Designing a minibinder against Ferrimicrobium lumazine synthase

Let us begin with a proline, set in a helix among small and nonpolar neighbors, with charged residues close by. It marked our site on 6,7-dimethyl-8-ribityllumazine synthase from Ferrimicrobium, an enzyme of riboflavin biosynthesis. Nothing was measured at the bench: every structure and every effect on binding was computed.

The target sequence was: MAGYEEVHGQGDRSGYEELTGQLHAFPGDRFAIVASEFNQVIVDPLLAGARAGFHTVGVSDSALTVVWVPGALEIAGAIHQLLVSRSVTGVVALGAVVRGETSHYDVVVNQSASQLMTLAATSEIPIVNGVLTVENIEQGLNRAGGKDGNKGFDAALSLVRLVDLYRRMVKE

The starting minibinder, 65 residues long, was: DRDYDEEYYREIAEFFVKYVLQILRDGDDDDDYGYDGDDDEEDRRKLLELLMALASSFLKKLKNQ

Co-folded model of the target and the binder:
Amino acid sequence: MAGYEEVHGQGDRSGYEELTGQLHAFPGDRFAIVASEFNQVIVDPLLAGARAGFHTVGVSDSALTVVWVPGALEIAGAIHQLLVSRSVTGVVALGAVVRGETSHYDVVVNQSASQLMTLAATSEIPIVNGVLTVENIEQGLNRAGGKDGNKGFDAALSLVRLVDLYRRMVKE
Amino acid sequence: DRDYDEEYYREIAEFFVKYVLQILRDGDDDDDYGYDGDDDEEDRRKLLELLMALASSFLKKLKNQ
Repeated sequence: MAGYEEVHGQGDRSGYEELTGQLHAFPGDRFAIVASEFNQVIVDPLLAGARAGFHTVGVSDSALTVVWVPGALEIAGAIHQLLVSRSVTGVVALGAVVRGETSHYDVVVNQSASQLMTLAATSEIPIVNGVLTVENIEQGLNRAGGKDGNKGFDAALSLVRLVDLYRRMVKE
Repeated sequence: DRDYDEEYYREIAEFFVKYVLQILRDGDDDDDYGYDGDDDEEDRRKLLELLMALASSFLKKLKNQ
């Protein structure tokens, strides 16, 4: 019977340190959203969701920079260019790759995800992958405001939590 | 979070209406082909119905008290 006590303040547990990111953003934080234009019928609502997510934690549109690229394969390169040319607190990638629209679906999905994972693992700045990979446009719309919520909103909140988590890891 | 604001609902509804209108205009185009016949027309009809339902759903949310 440990659920509530473990969560809410049973005293110190000696033995290990636990770090968790909170939904806290600071007035000087600036976030970027790098969005692919392909399947914009899905990506436009994803972007609206991400902006709404940032709004819930007090990040206004004036603290956001939105960068549009042609497709998912161009996202990682644009993020890299952004990181070397600007000071941003974190980045969300948004896009939608739908099976059957191109003969290169598997290539686009795997290469885009691999490039973003590499950037996220080697960057000091948190990067969240919000690119949808779906079987059809209906699945995409269901995750971009439809019945399954808005994954852009979720990605924005995840990014804020990761930024806070990384700050907690950097002790001075 | 469950508290999307009015701007979000309006923006989403406007996007879906925009894309409904695009589909209807493209269907008027006499750029041939219609190549894949029945499948393309059925897929376009399904997408149109989905976008109209989503736009309607979001417009209703804007009218909530």

The binder's first helix presented Tyr8, Glu11, Ile12, Phe15, Phe16 and Tyr19 to the target helix containing that proline, Pro45. From its second helix, Leu50, Leu51 and Leu54 gathered around the target's Leu141. Each mutant was made from, and compared with, the best design so far, which I will call the parent sequence.

Mutant 1. With the binder's Phe16 changed to Lys, the design was predicted to come out far behind the parent sequence. The ring had rested against the target's Pro45 and Leu141, and with lysine no reliable bound arrangement emerged. Burying a charge between two nonpolar side chains was probably too costly.

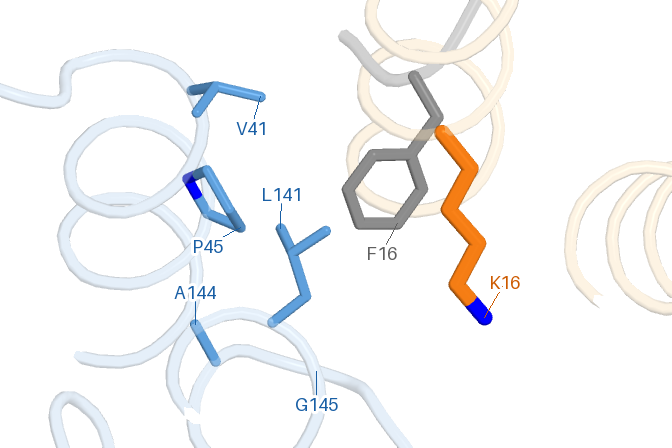
Binder Phe16 to Lys, with the old side chain in gray, the new one in orange, and target residues including Pro45 and Leu141 in blue. Each close-up shows one of several predicted models, with close polar atoms joined by dashes; only those that persist from model to model count as bonds in the text.

Mutant 2. On changing Leu51 to Lys in the second helix, computed affinity declined. Leucine had touched the target's Val41 and Leu141, whereas lysine found no lasting partner. The binder shifted: its Phe15 reached target Pro45, and its Tyr19 traded a hydrogen bond to target Asp44 for contact with Ile137 and Leu141. The leucine had apparently helped hold the binder in register.

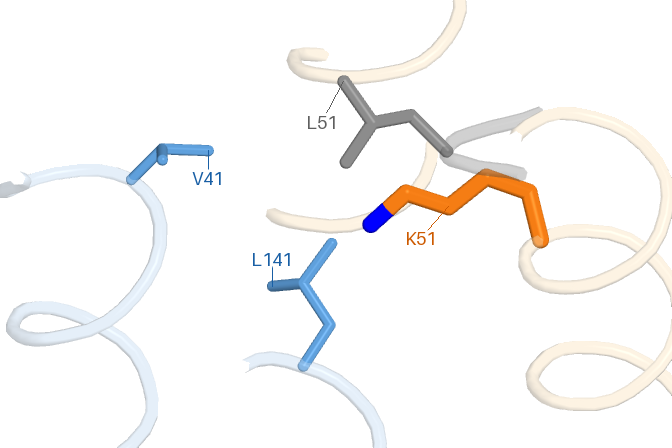
Binder Leu51 to Lys, beside target Val41 and Leu141.

Mutant 3. For Ile12 to Glu, the predicted effect on binding was highly unfavorable. Isoleucine had reached from the first helix to the target's Pro45 and Ala48, and the mutant could not be placed with confidence. That surface presumably offered a carboxylate nothing in exchange for shedding its water.

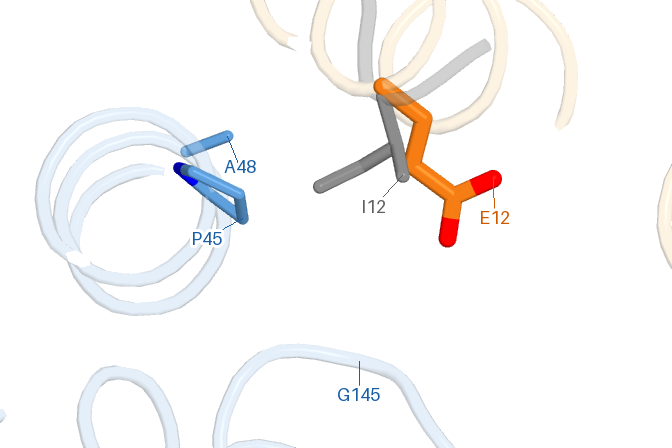
Binder Ile12 to Glu, overlaid on the earlier pose near target Pro45, Ala48 and Gly145.

Mutant 4. Glu11 to Lys made modelled binding much weaker. This first-helix glutamate had lain against the target's Ala48 and formed a salt bridge with its Arg51. Lysine gave no convincing complex, plausibly because reversing the charge turned attraction into repulsion.

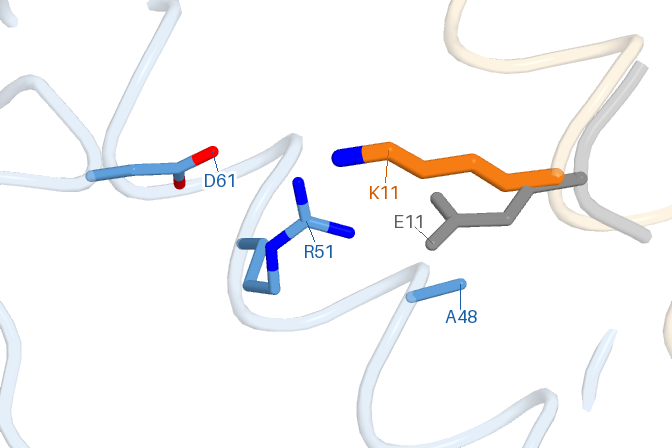
Binder Glu11 to Lys, overlaid on the earlier pose near target Ala48, Arg51 and Asp61.

Mutant 5. Following Ile12 to Phe, the binder was expected to bind far more weakly. Isoleucine's fit against target Pro45 and Ala48 gave way to an uncertain placement of the whole binder. Being nonpolar was evidently not enough here, and a rigid ring may have been too bulky for the space.

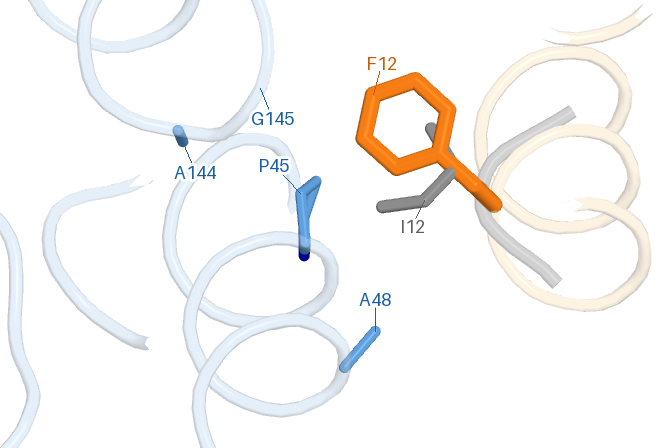
Binder Ile12 to Phe, with target Pro45, Ala48, Ala144 and Gly145.

Mutant 6. Taken alone, Leu54 to Ile gave a mutant that, by prediction, may well have bound less tightly than the parent sequence. Both side chains met the target's Leu141 from the second helix, and the binder's Phe15 even gained contact with target Pro45. The contacts did not explain the decline.

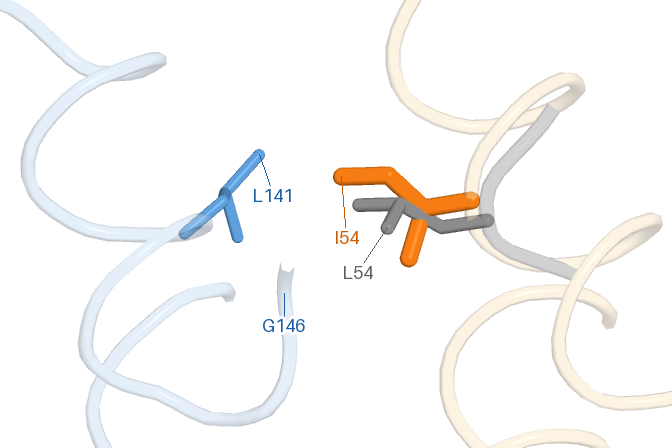
Binder Leu54 to Ile, near target Leu141 and Gly146.

Mutant 7. When Tyr8 to Leu was modelled, it came out far behind the parent sequence. Tyrosine had covered the target's Ala48, Gly49 and Ala52 and made a hydrogen bond to its Asn150, while leucine yielded no dependable complex. Those small target residues formed a shallow surface that probably suited a flat ring, and leucine lacked both ring and hydroxyl.

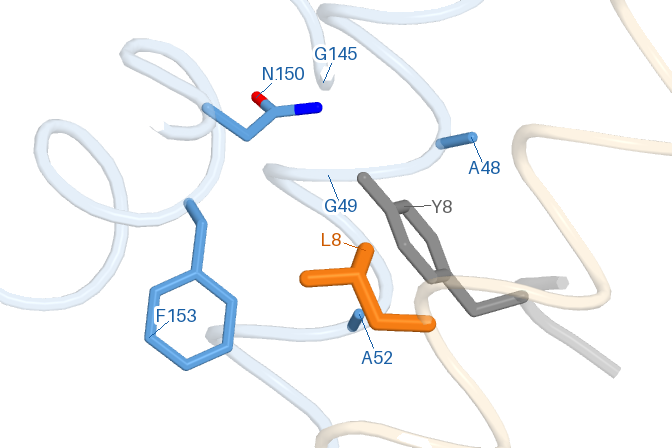
Binder Tyr8 to Leu, with target residues including Ala48, Gly49, Ala52 and Asn150.

Mutant 8. With Lys18 to Ala, affinity in silico was on par with the parent sequence. This first-helix lysine had only grazed the target's Asp44, and alanine made no persistent contact, so there seemed little to lose. The mutation was not kept.

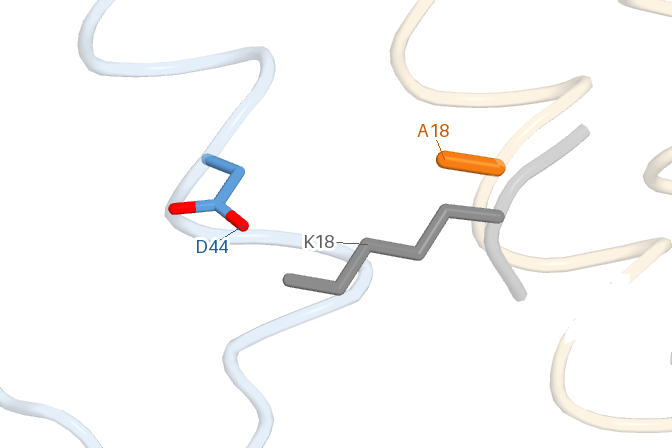
Binder Lys18 to Ala, near target Asp44.

Mutant 9. For Glu11 to Gln, the computed effect was strongly unfavorable. Glutamate had met target Ala48 and paired with Arg51, but its neutral counterpart left the binder's position unresolved. Since glutamine has nearly the same shape, this suggested that the negative charge itself mattered, beyond simply avoiding lysine's repulsion.

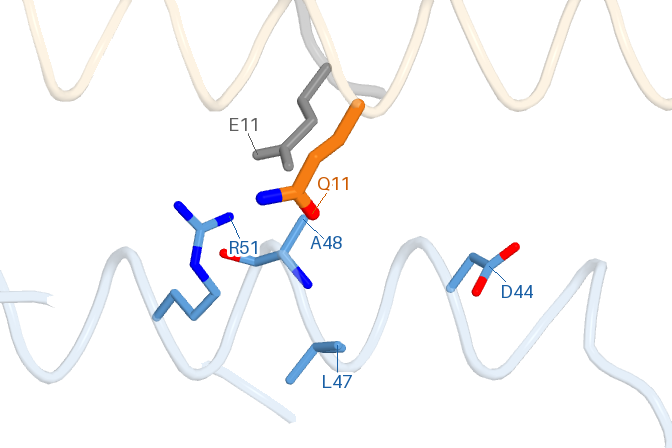
Binder Glu11 to Gln, overlaid on the earlier pose near target Asp44, Leu47, Ala48 and Arg51.

Mutant 10. Tyr8 to Phe made predicted binding weaker. It removed the hydroxyl available to the target's Asn150, and again no trustworthy placement was found. The loss was smaller than with leucine, hinting that the ring had value of its own over target Ala48, Gly49 and Ala52.

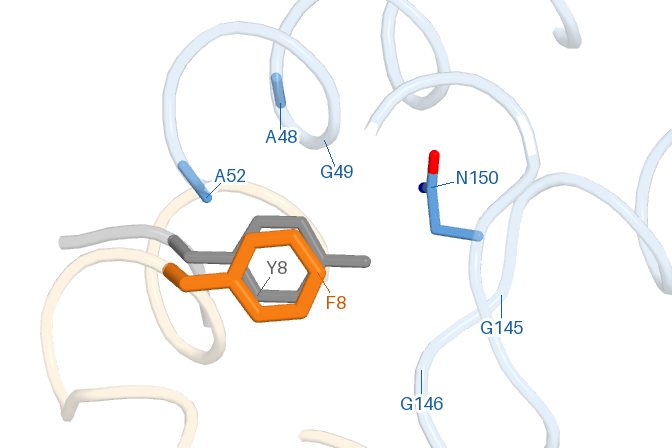
Binder Tyr8 to Phe, with target residues including Gly49, Ala52 and Asn150.

Mutant 11. Following Asp1 to Tyr, the binder was predicted to hold the target more weakly. Neither residue, at the tip of the opening loop, kept in touch with the target, so the contacts offered no explanation.

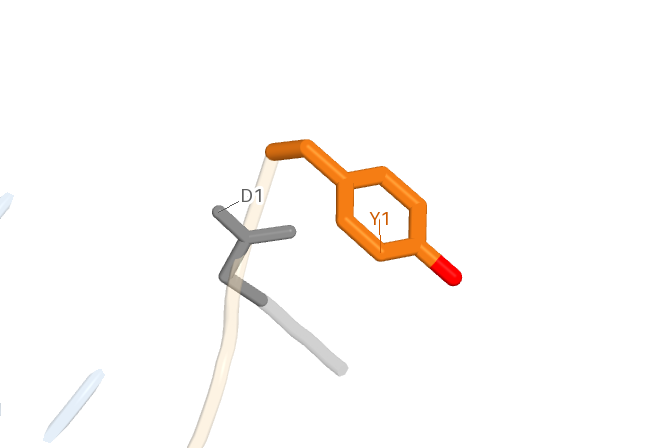
Binder Asp1 to Tyr, with the old binder overlaid on the new pose and no target residue near enough to draw.

Mutant 12. On its own, Tyr8 to Thr looked likely, in the model, to loosen binding greatly. Where tyrosine had spanned target Ala48, Gly49 and Ala52 and reached Asn150, threonine gave no settled complex. It offered a hydroxyl too, but probably on too short a side chain to do either job.

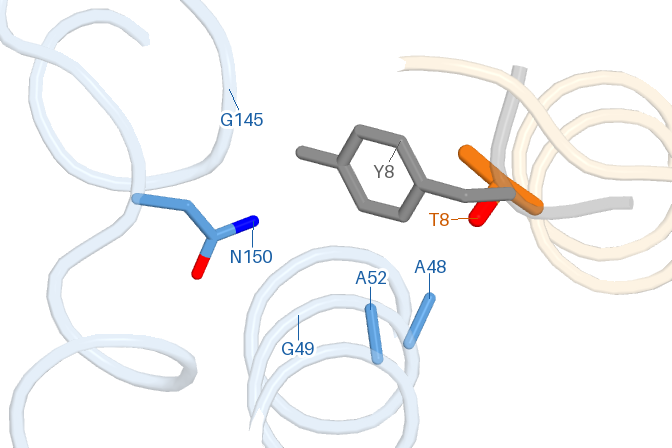
Binder Tyr8 to Thr, overlaid on the earlier pose near target Ala48, Gly49, Ala52 and Asn150.

Mutant 13. When Phe15 to Ile was modelled, it came out far ahead of the parent sequence. Phenylalanine had leaned only on the target's Asp44, while isoleucine touched both Asp44 and Pro45, although the binder's Phe16 lost contact with target Leu141. The compact, branched side chain may have let the first helix sit more snugly against the proline. This mutant became the parent sequence.

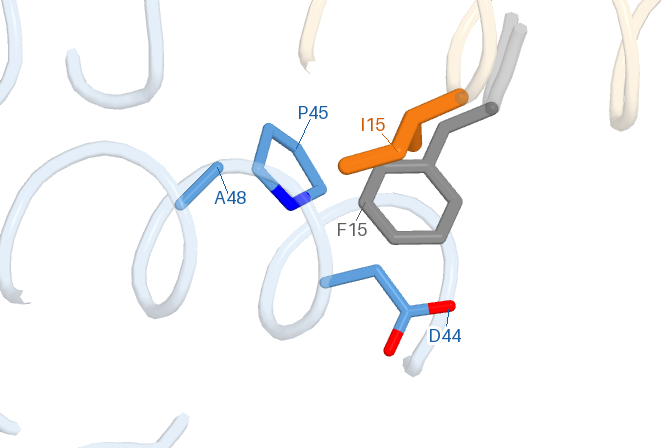
Binder Phe15 to Ile, with target Asp44, Pro45 and Ala48.

Mutant 14. With Ile12 to Met, computed affinity improved over the new parent sequence. Both residues lay against the target's Pro45, so the contacts alone did not show why. Perhaps methionine, uncharged unlike glutamate and more pliable than isoleucine or phenylalanine, adapted better to the space. It was carried forward alongside Ile15.

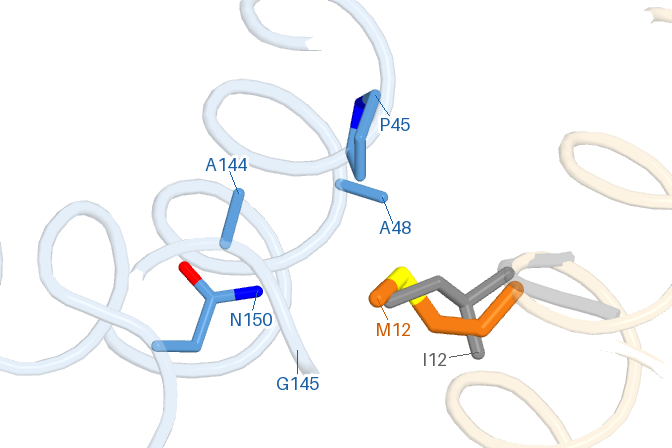
Binder Ile12 to Met, with target residues including Pro45, Ala48 and Gly145.

Mutant 15. For Tyr19 to His, the predicted effect was about neutral. In the parent sequence, this first-helix tyrosine touched target Gln40, Val41 and Asp44, with hydrogen bonds to Asp44 and the Gln40 backbone. Histidine kept the packing against Gln40 and Val41 and the bond to Asp44, which apparently sufficed. Tyrosine stayed.

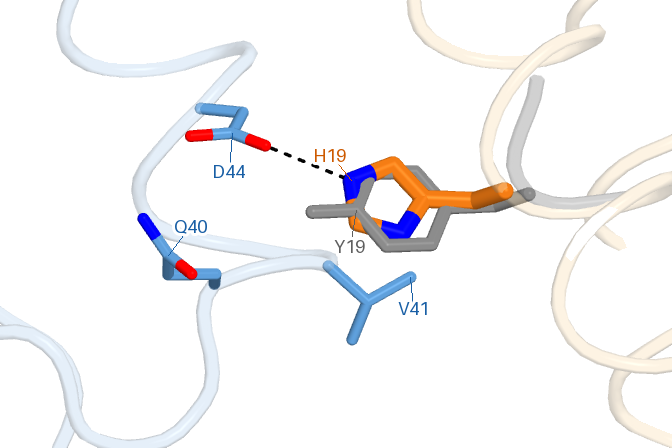
Binder Tyr19 to His, with target Gln40, Val41 and Asp44.

Mutant 16. Leu50 to Met made essentially no difference to modelled binding. Either side chain reached from the second helix to the target's Glu138 and Leu141, suggesting some tolerance among nonpolar residues of similar size. Leucine was retained.

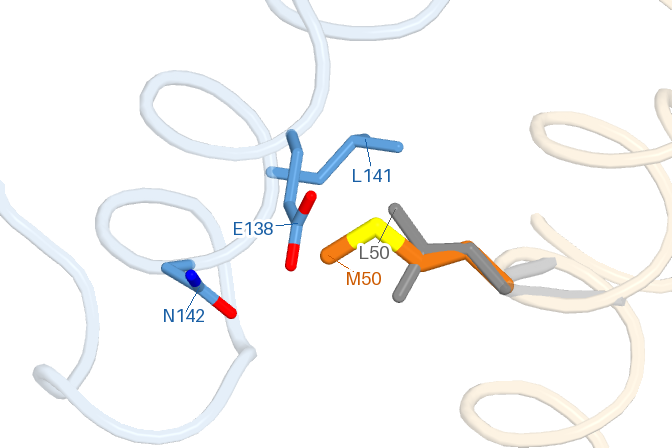
Binder Leu50 to Met, with target Glu138, Leu141 and Asn142.

Mutant 17. Following Glu7 to Trp, the binder was expected to bind about as strongly as before. The glutamate, early in the first helix, had sat near the like charge of target Asp61. Tryptophan instead lay against the target's Arg51, Ala52 and His55, but the binder's Glu11 lost contact with target Ala48. Gains and losses may have cancelled, and the mutation was not adopted.

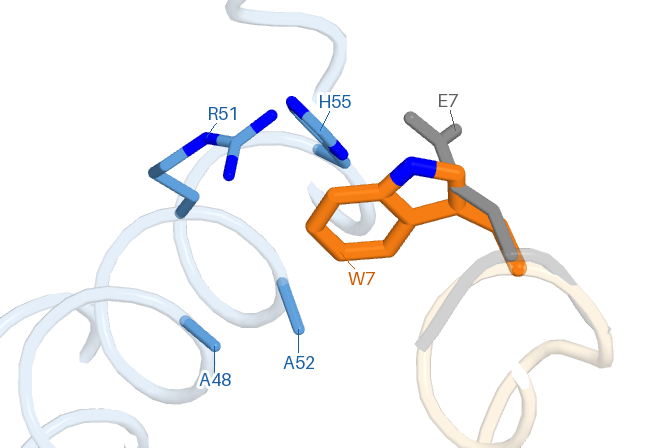
Binder Glu7 to Trp, with target Ala48, Arg51, Ala52 and His55.

Mutant 18. By itself, Leu24 to Ala gave a mutant that, by prediction, may well have bound as tightly as the parent sequence. Neither residue at this first-helix position engaged the target in any sustained way, which probably accounted for the indifference. The parent sequence was unchanged.

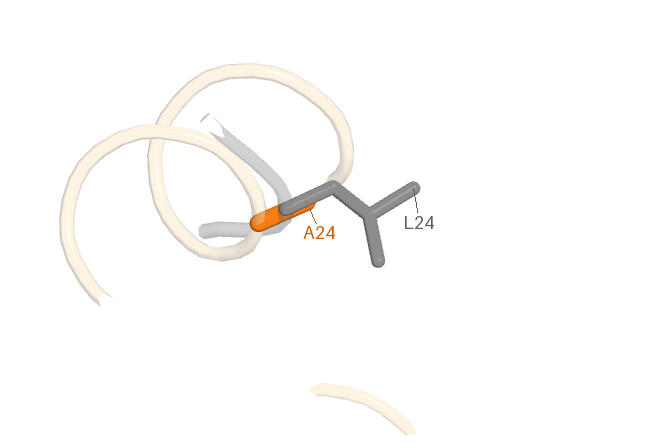
Binder Leu24 to Ala, with no target residue near enough to draw.

The best design therefore carried two mutations, Phe15 to Ile and Ile12 to Met. It was predicted to be far better than the start, and its interface was modelled with confidence.

Its sequence was: DRDYDEEYYREMAEIFVKYVLQILRDGDDDDDYGYDGDDDEEDRRKLLELLMALASSFLKKLKNQ

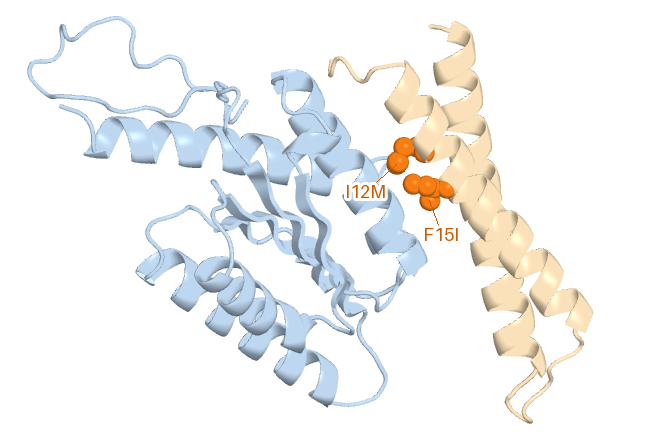
The final complex, with the target in pale blue, the binder in pale orange, and the changed side chains, Met12 and Ile15, as orange spheres.

So what did this target want from a binder? Around its Pro45, the predictions favored nonpolar side chains of suitable shape: flexible methionine at binder position 12, compact isoleucine at 15 and phenylalanine at 16. They favored tyrosine at 8, with a ring for the target's Ala48, Gly49 and Ala52 and a hydroxyl for its Asn150, and a negative charge at 11 facing its Arg51. On the second helix, they favored leucines at 51 and 54 against the target's Leu141. Binder positions 7, 18, 19, 24 and 50 each tolerated the one alternative tried.

The predictions argued against putting charge into the nonpolar contacts at binder positions 12, 16 and 51, neutralizing or reversing the charge at 11, and placing phenylalanine at 12 or 15. Even changes as conservative as Tyr8 to Phe and Leu54 to Ile carried a predicted cost.